# Mutations in a minibinder against *Thioalkalivibrio* cytochrome c class II

The surface that the binder covered on cytochrome c class II from *Thioalkalivibrio* was formed by helices and adjoining loops, with aromatic and aliphatic side chains lying among charged ones. The binder was an 85-residue protein with three helices. All structures, and all judgments of whether a mutation strengthened, weakened or preserved binding, were computed rather than measured.

Target sequence: MKGNFNRAAFILPEKENHNMKKLFLRSLPVALLGAMMMTGTAQAVDPEDAIEYRQGVFKAFSWNFGPMAGMAQGEIPFNEEMFLERADQLARLADMPWQGFTEGSDLGETDAMMEVWEDQETWEQKIADFEEEVSRMTALIDEGADEMQLRRQAGEIGQSCKACHDSFRAD

Starting binder sequence: EERLTPADIEKLKQVLEDKNEGLQNIVENHPGLVTDEIQEYYEYSKKILKLFEDSLDIYENSKDEDERDEALDTIDSLYIIYVPL

The predicted pose of the binder on its target:
């Protein structure tokens, strides 16, 4: 049933945008109400739930990266099938922990330092570095890289993990 | 160069032991649920726990400073991987 979507006709009435300028004053209250609703929803998240969420994602990181690191360091034999599957799963997880670092979640059962929230520039740079190293692994796999290249890149991923922990974990 | 505290090492030990115990329980008591993936991960979990235990023994008991430093580096690498923020 193609041609029965009348979204275009609905869009055409929306082209009366000169009335949208008159609605400028009305949009301020709507924007304020929308922000309040979004803020209220976000404020329902308990800081302990946020800590448990990110720690759960980090456990998923170790489930996948642990064997990769062991193979890279020669602690366990290299198994290409397992390595590639774990690397793919790590890539799917790579951006997931960060939403669990909500405001106020430096309190409780966590080793995360306040600087996570106070030094956003360094925090964002360490995240970007980690995600870039994971992306480089994906690119190497897509290019058909050999075992030595894959092990070396797992080492680079490990170094990015260390760099973030050195900056933001209480020791 | 920050070094791990005794409390950090104990936390890592607990994490690795809990993971291994959980996998062991599935493999031994619920064999109908054991996939090849679970069995392989259990074998890796045992190797990682042994690596930690051997490294800790060297760190605590070796008279060779270079051996102790290498063991601590291994323990620190495991800590980074396995102890979440």
């Amino acid at each position: 049933m193609k041609g029965n979507f009348n979204r275009a006709a609905f869009i055409l009435p929306e082209k009366e945008n000169h009335n949208m300028k008159k609605l400028f004053l009305r949009s301020l209250p709507v924007a304020l109400l929308g922000a309040m609703m979004m803020t209220g929803t976000a404020q329902a998240v308990d800081p302990e739930d946020a800590i448990e969420y990110r720690q759960g994602v980090f456990k998923a990181f170790s489930w996948n990266f642990g064997p990769m690191a062991g193979m890279a360091q020669g602690e366990i034999p290299f198994n290409e099938e397992m390595f590639l599957e774990r690397a793919d799963q790590l890539a799917r997880l790579a951006d997931m922990p960060w939403q669990g670092f909500t405001e106020g979640s430096d309190l409780g059962e966590t080793d995360a330092m306040m600087e996570v929230w106070e030094d956003q520039e360094t925090w964002e740079q360490k995240i970007a570095d980690f995600e870039e190293e994971v992306s480089r692994m994906t690119a190497l796999i897509d290019e058909g890289a050999d075992e030595m290249q894959l092990r070396r890149q797992a080492g680079e991923i490990g170094q990015s993990c260390k760099a973030c922990h050195d900056s933001f974990r209480a020791d | 160069e920050e070094r791990l505290t005794p409390a950090d090492i104990e936390k890592l030990k607990q994490v690795l032991e809990d993971k291994n115990e959980g996998l062991q329980n599935i493999v031994e008591n619920h064999p109908g649920l054991v996939t090849d993936e679970i069995q392989e991960y259990y074998e890796y979990s045992k190797k990682i726990l042994k690596l930690f235990e051997d490294s800790l023994d060297i760190y605590e008991n070796s008279k060779d400073e270079d051996e102790r430093d290498e063991a601590l580096d291994t323990i620190d690498s495991l800590y980074i991987i396995y102890v979440p923020l």

Initially, the binder's second helix lay against target W63, P67 and I76, while its third helix and C-terminal tail met target F58, S62, H165 and R169. Each mutant was made from, and compared with, the best design so far, termed the template.

## Y41Q/Y44F

The binder was modified through Y41Q/Y44F, and its predicted affinity rose sharply. In the second helix, Y41 had rested against target W63 and P67; glutamine kept the W63 contact and added a hydrogen bond to that residue's backbone. F44 retained the tyrosine's contacts with target P67 and I76 and also reached G66, while binder E37 gained a hydrogen bond to target W63. New polar bonds and a less polar ring on a nonpolar patch may both have helped. This mutant became the template.

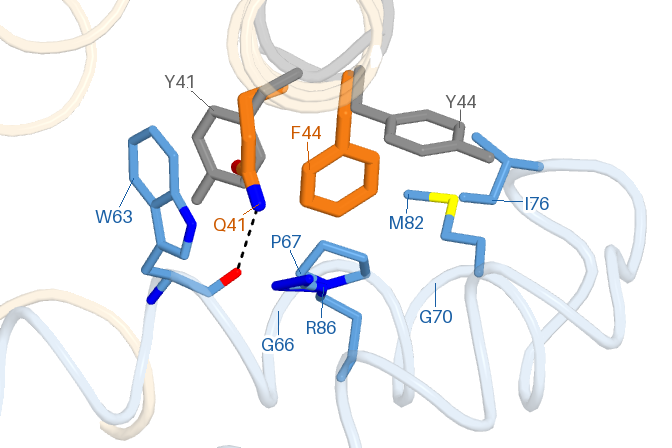
Y41Q/Y44F beside target W63, G66, P67 and I76, with old side chains in gray, new ones in orange and target residues in blue. In every panel, a dashed line is a polar contact in that particular model; a bond that most other predictions lack is treated as absent in the text.

## R3N

Following R3N, the binder was predicted to bind about as strongly as before. Neither arginine nor asparagine made a lasting target contact from this N-terminal loop position, which probably explained the tolerance. The template was unchanged.

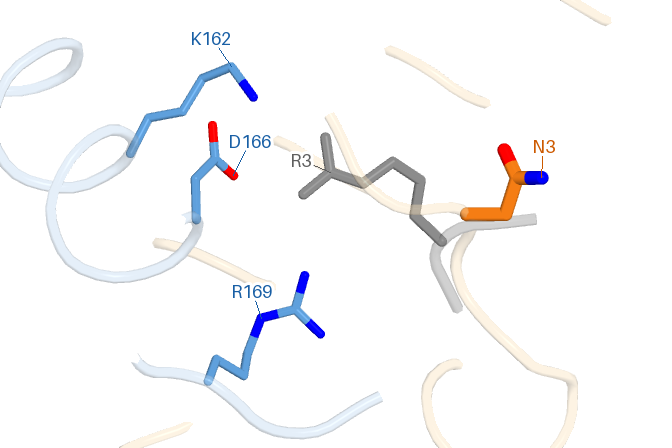
R3N, shown with target K162, D166 and R169.

## E37D/D76M/Y79H

Per the model, E37D/D76M/Y79H probably lowered affinity. The shorter D37 kept a salt bridge to target R86, but lost the hydrogen bond to W63 and lay near the similarly charged E85. In the third helix, D76M removed a salt bridge to target R169, and Y79H removed a hydrogen bond to target D111. Any of these polar losses could have contributed, and the mutant was set aside.

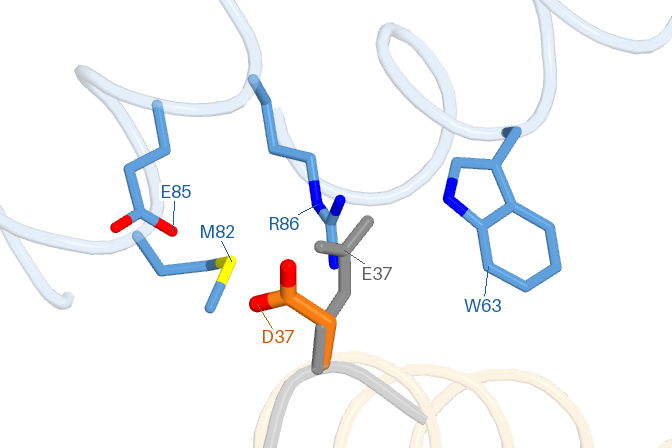
E37D among target W63, M82, E85 and R86.

## K11Y/E40F/Y82M

K11Y/E40F/Y82M merited a look because it left predicted binding essentially unmoved. E40 had only grazed target M82, whereas F40 lay against target P67, I76, M82 and R86. In the first helix, K11Y gave up a salt bridge to target D111; in the third, binder M82 met target S62 as the tyrosine had. Gains and losses may have cancelled, and the template was retained.

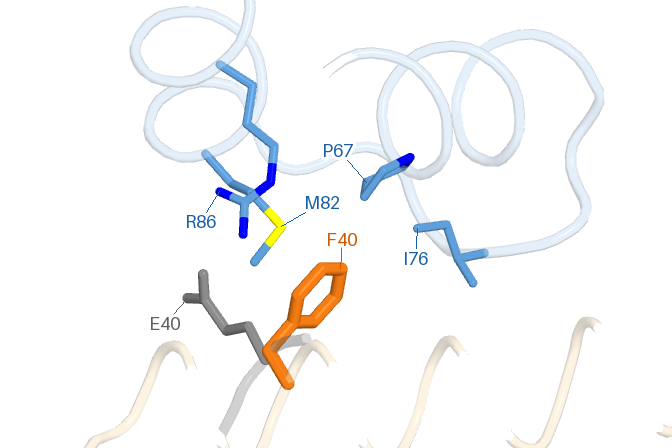
E40F with target P67, I76, M82 and R86.

## E40F

The model suggested that E40F alone left affinity higher than before. The ring again reached from the second helix to target P67, I76, M82 and R86, a largely nonpolar patch that presumably suited phenylalanine better than glutamate. Binder I38 also gained contact with target W63. By implication, K11Y, Y82M or both had offset this benefit in the preceding mutant. E40F entered the template.

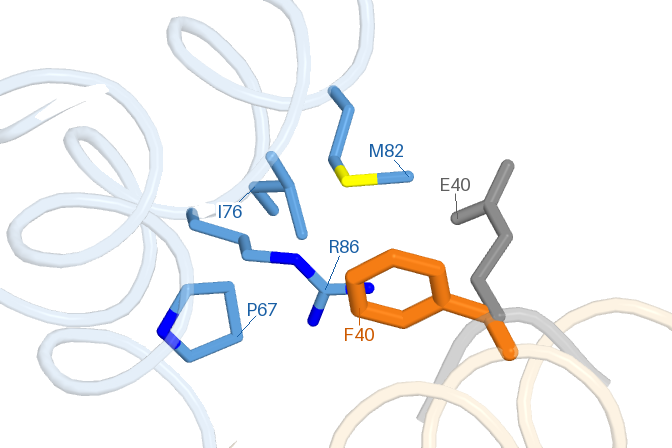
The single mutation E40F beside target P67, I76, M82 and R86.

## F44M/L51R

When the second helix was modified through F44M/L51R, predicted affinity fell. M44 still touched target P67 and I76 but lost the ring's contacts with G66 and G70, and binder F40 lost target I76 and R86 while gaining M71. L51 had simply leaned on target E75; arginine added a salt bridge to it and a hydrogen bond to target Q73. These bonds apparently did not make up for the altered packing, and neither mutation was kept.

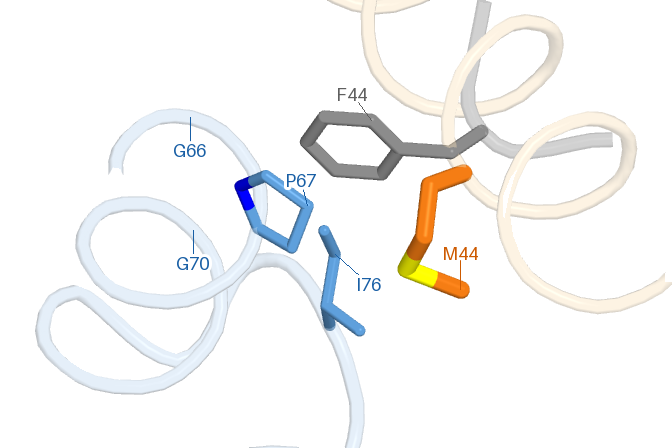
F44M against target G66, P67, G70 and I76.

## P84A

Following P84A, the binder was predicted to bind far more weakly. The tail proline had nestled against target Q55 and F58, whereas alanine touched target H165 instead. The salt bridge between binder D76 and target R169 also disappeared. Because proline restricts the backbone, it may have both supplied contact surface and held the tail in position. The template kept P84.

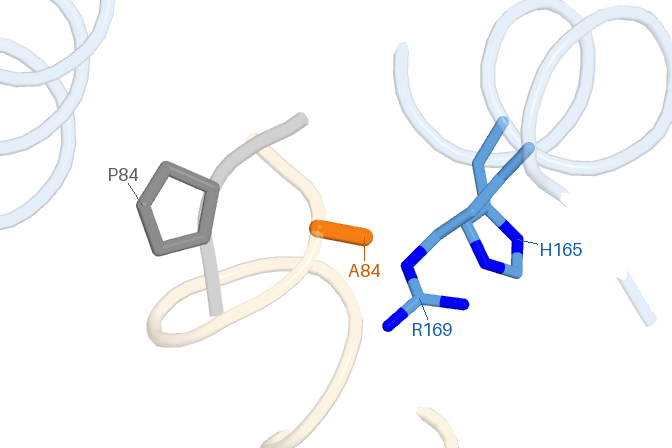
P84A near target H165 and R169, with the old binder superimposed on the new pose.

## D8P/F44L/Y79R

According to the model, D8P/F44L/Y79R probably did not alter affinity appreciably. Position 8 remained at the fringe of target D171. L44 held target P67 and I76 but not G66 or G70, so losing those glycine contacts was not always accompanied by a penalty. R79 exchanged the tyrosine's hydrogen bond to target D111 for backbone-mediated bonds with R169 and A170, while bringing its positive charge near R169. The effects may have balanced, and the template stood.

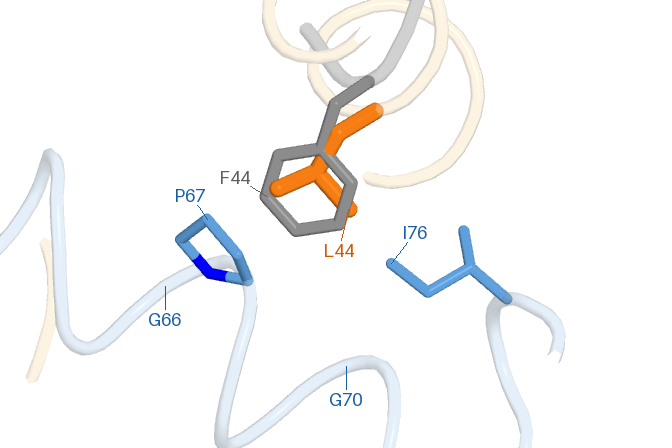
F44L alongside target G66, P67, G70 and I76.

## E2K

E2K was of interest because it reversed a charge with little change in predicted binding. E2, in the N-terminal loop, had touched the likewise acidic target D171, whereas lysine found no persistent partner. Relieving this possible repulsion seemed to matter little, and the mutation was not adopted.

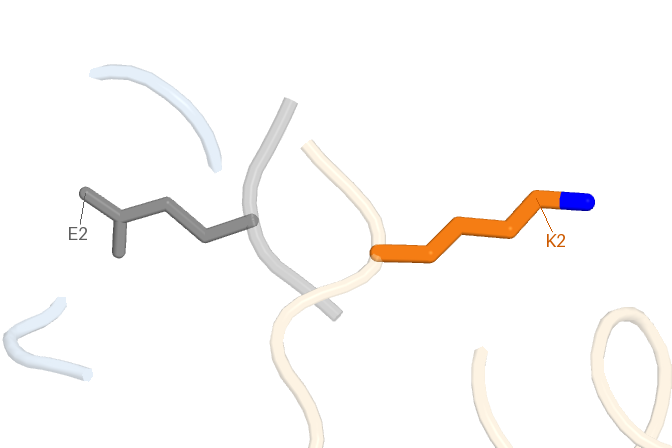
E2K, with the old binder superimposed on the new pose and no target residue close enough to be drawn.

## E1N/L4V/D8Q

The model suggested that E1N/L4V/D8Q raised affinity. E1 had sat near the acidic target D166, whereas N1 formed a hydrogen bond to the backbone of target R169. D8 had only skimmed target D171; Q8 rested against it and bonded to the backbone of A170. L4V removed a marginal contact with target R169. Neutral amides plausibly suited this acidic edge better than carboxylates, although no mutation was tested alone. All three were carried into the template.

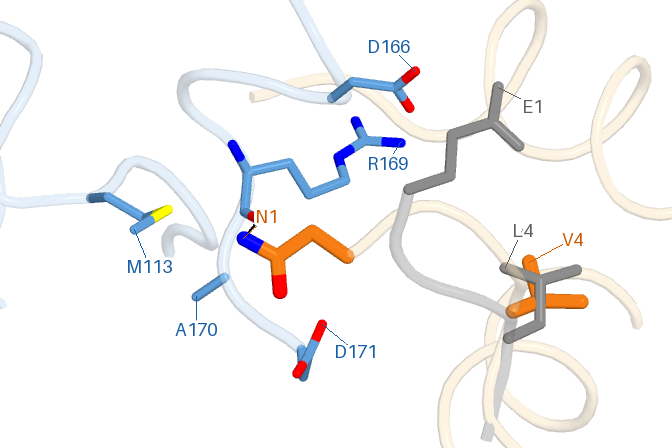
E1N/L4V near target D166, R169, A170 and D171, with the old binder superimposed on the new pose.

## V83A

The tail was modified through V83A, and computed affinity fell. Valine had lightly brushed target D111 and H165, and alanine brushed only H165. Elsewhere, binder Q8 and E37 lost packing against target D171 and W63, respectively. The small local change did not readily explain the result, though the branched valine may have helped shape the tail. V83 was retained.

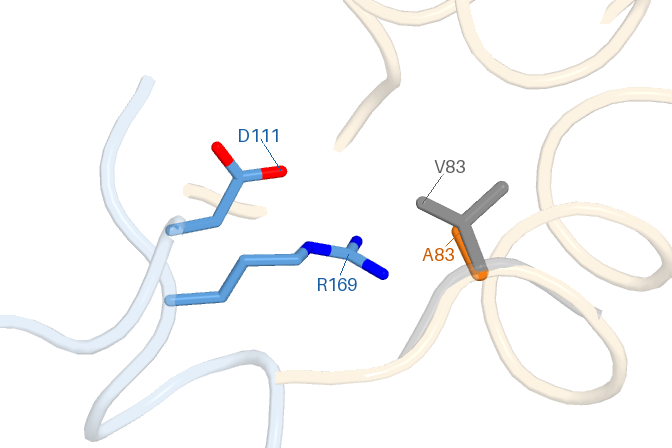
V83A beside target D111 and R169.

## K19R/F40Y/F44Y

Following K19R/F40Y/F44Y, the binder was expected to bind much more weakly. Y40 kept target P67 and M82 but lost I76 and R86. Y44 preserved the phenylalanine's contacts and added a hydrogen bond to the backbone of target G66, while K19R, in the first helix, removed a faint contact with target W63. Hydroxyl groups may have been costly to accommodate on this largely nonpolar surface, even with a new bond. The template was left as it was.

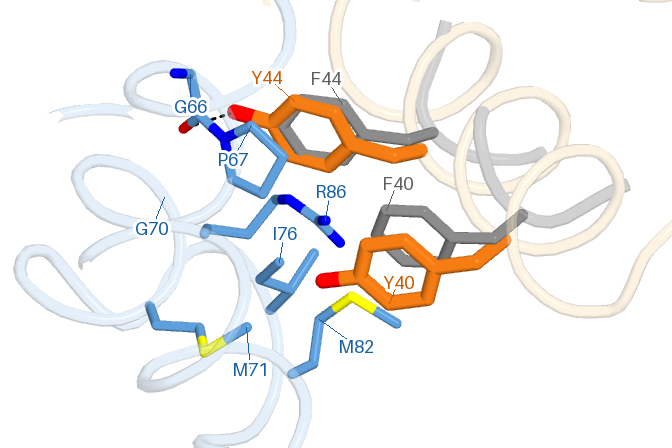
F40Y/F44Y with target G66, P67, I76, M82 and R86.

## P84I/L85P

Per the model, P84I/L85P probably reduced affinity. I84 maintained contact with target Q55 and F58 and added K59. The terminal L85 had touched target F101, D111, H165 and R169, with backbone hydrogen bonds to R54, Q55 and T110; proline kept only the Q55 bond and lay against F58. Loss of this network was a likely cause, although P84I could have contributed. Neither mutation was carried forward.

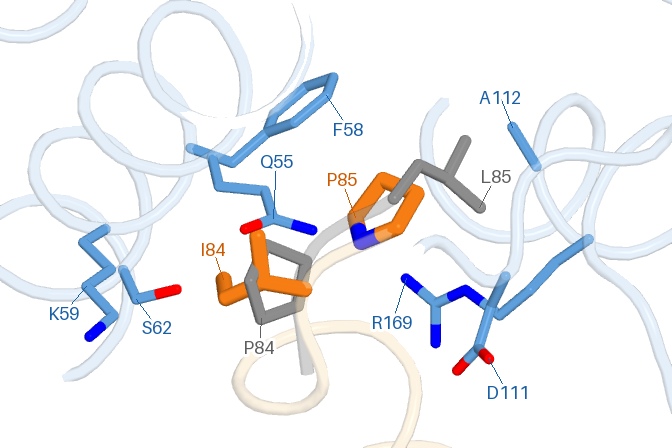
P84I/L85P among target Q55, F58, K59, D111 and R169.

## Y79W/P84H

Y79W/P84H deserved a look because it greatly impaired predicted binding. W79 touched target H165 as well as R169 but lacked the tyrosine's hydrogen bond to D111. H84 kept target F58, reached K59 and bonded to S62, but left Q55. Binder L85 also lost its bond to target Q55 and its contact with R169, suggesting that the bulkier residues had displaced the tail. The template remained the same.

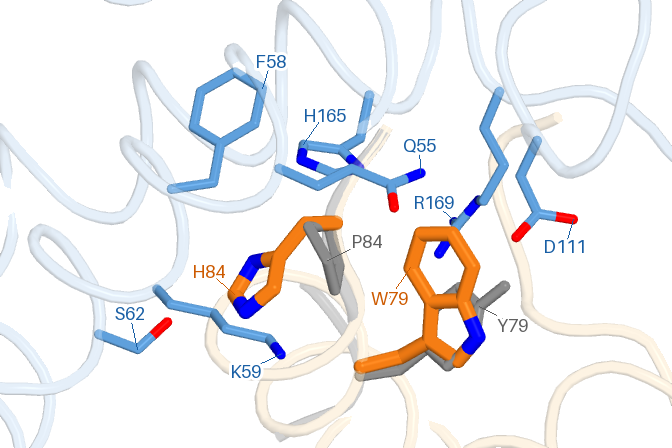
Y79W/P84H with target Q55, F58, S62, D111, H165 and R169.

## N1E/E37D/Y82F

The model suggested that N1E/E37D/Y82F left affinity lower than before. E1 lost the asparagine's bond to the backbone of target R169 and gained a salt bridge to K162, but lay against the acidic D166. D37 again lost the bond to target W63 and approached E85, while F82 met target S62 as tyrosine had. Either acidic substitution could have been responsible, and the mutant was not adopted.

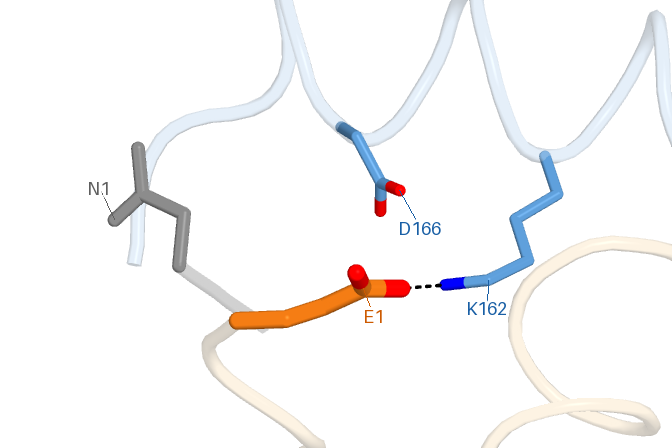
N1E near target K162 and D166, with the old binder superimposed on the new pose.

## The final design and the preferences of the target

The best design was the last template, which carried E1N/L4V/D8Q/E40F/Y41Q/Y44F. Its predicted binding was far better than that of the starting binder, and its interface was modelled with confidence.

Final binder sequence: NERVTPAQIEKLKQVLEDKNEGLQNIVENHPGLVTDEIQFQYEFSKKILKLFEDSLDIYENSKDEDERDEALDTIDSLYIIYVPL

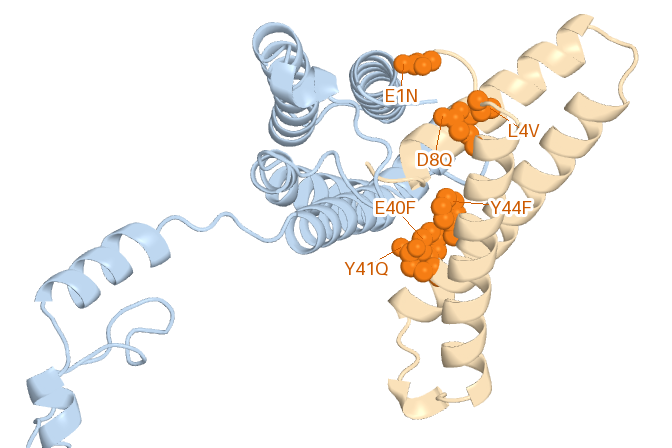
The final complex, with the target in pale blue, the binder in pale orange and side chains that differ from the start as orange spheres.

On the second helix, the predictions favored nonpolar side chains facing target P67 and I76. Phenylalanine at binder position 40 was the only gain isolated by a single mutation. At 44, phenylalanine was retained and leucine was tolerated in one combination, whereas mutants introducing methionine there, or tyrosine at both positions, fared worse. Nearby, the favored designs had Q41 and E37 hydrogen bonded to target W63, and both mutants containing the shorter D37 lost ground.

Near target D166 and D171, the predictions favored neutral amides over acids at binder positions 1 and 8, although this evidence came from combined mutations. Positions 2 and 3 tolerated the changes tried.

At the binder's C-terminal end, the predictions favored keeping a hydrogen-bonding residue such as tyrosine at 79, followed by V83, P84 and a terminal leucine whose backbone could bond to the target. The changes to avoid there were alanine at 83 or 84 and combinations that disturbed the contacts of L85.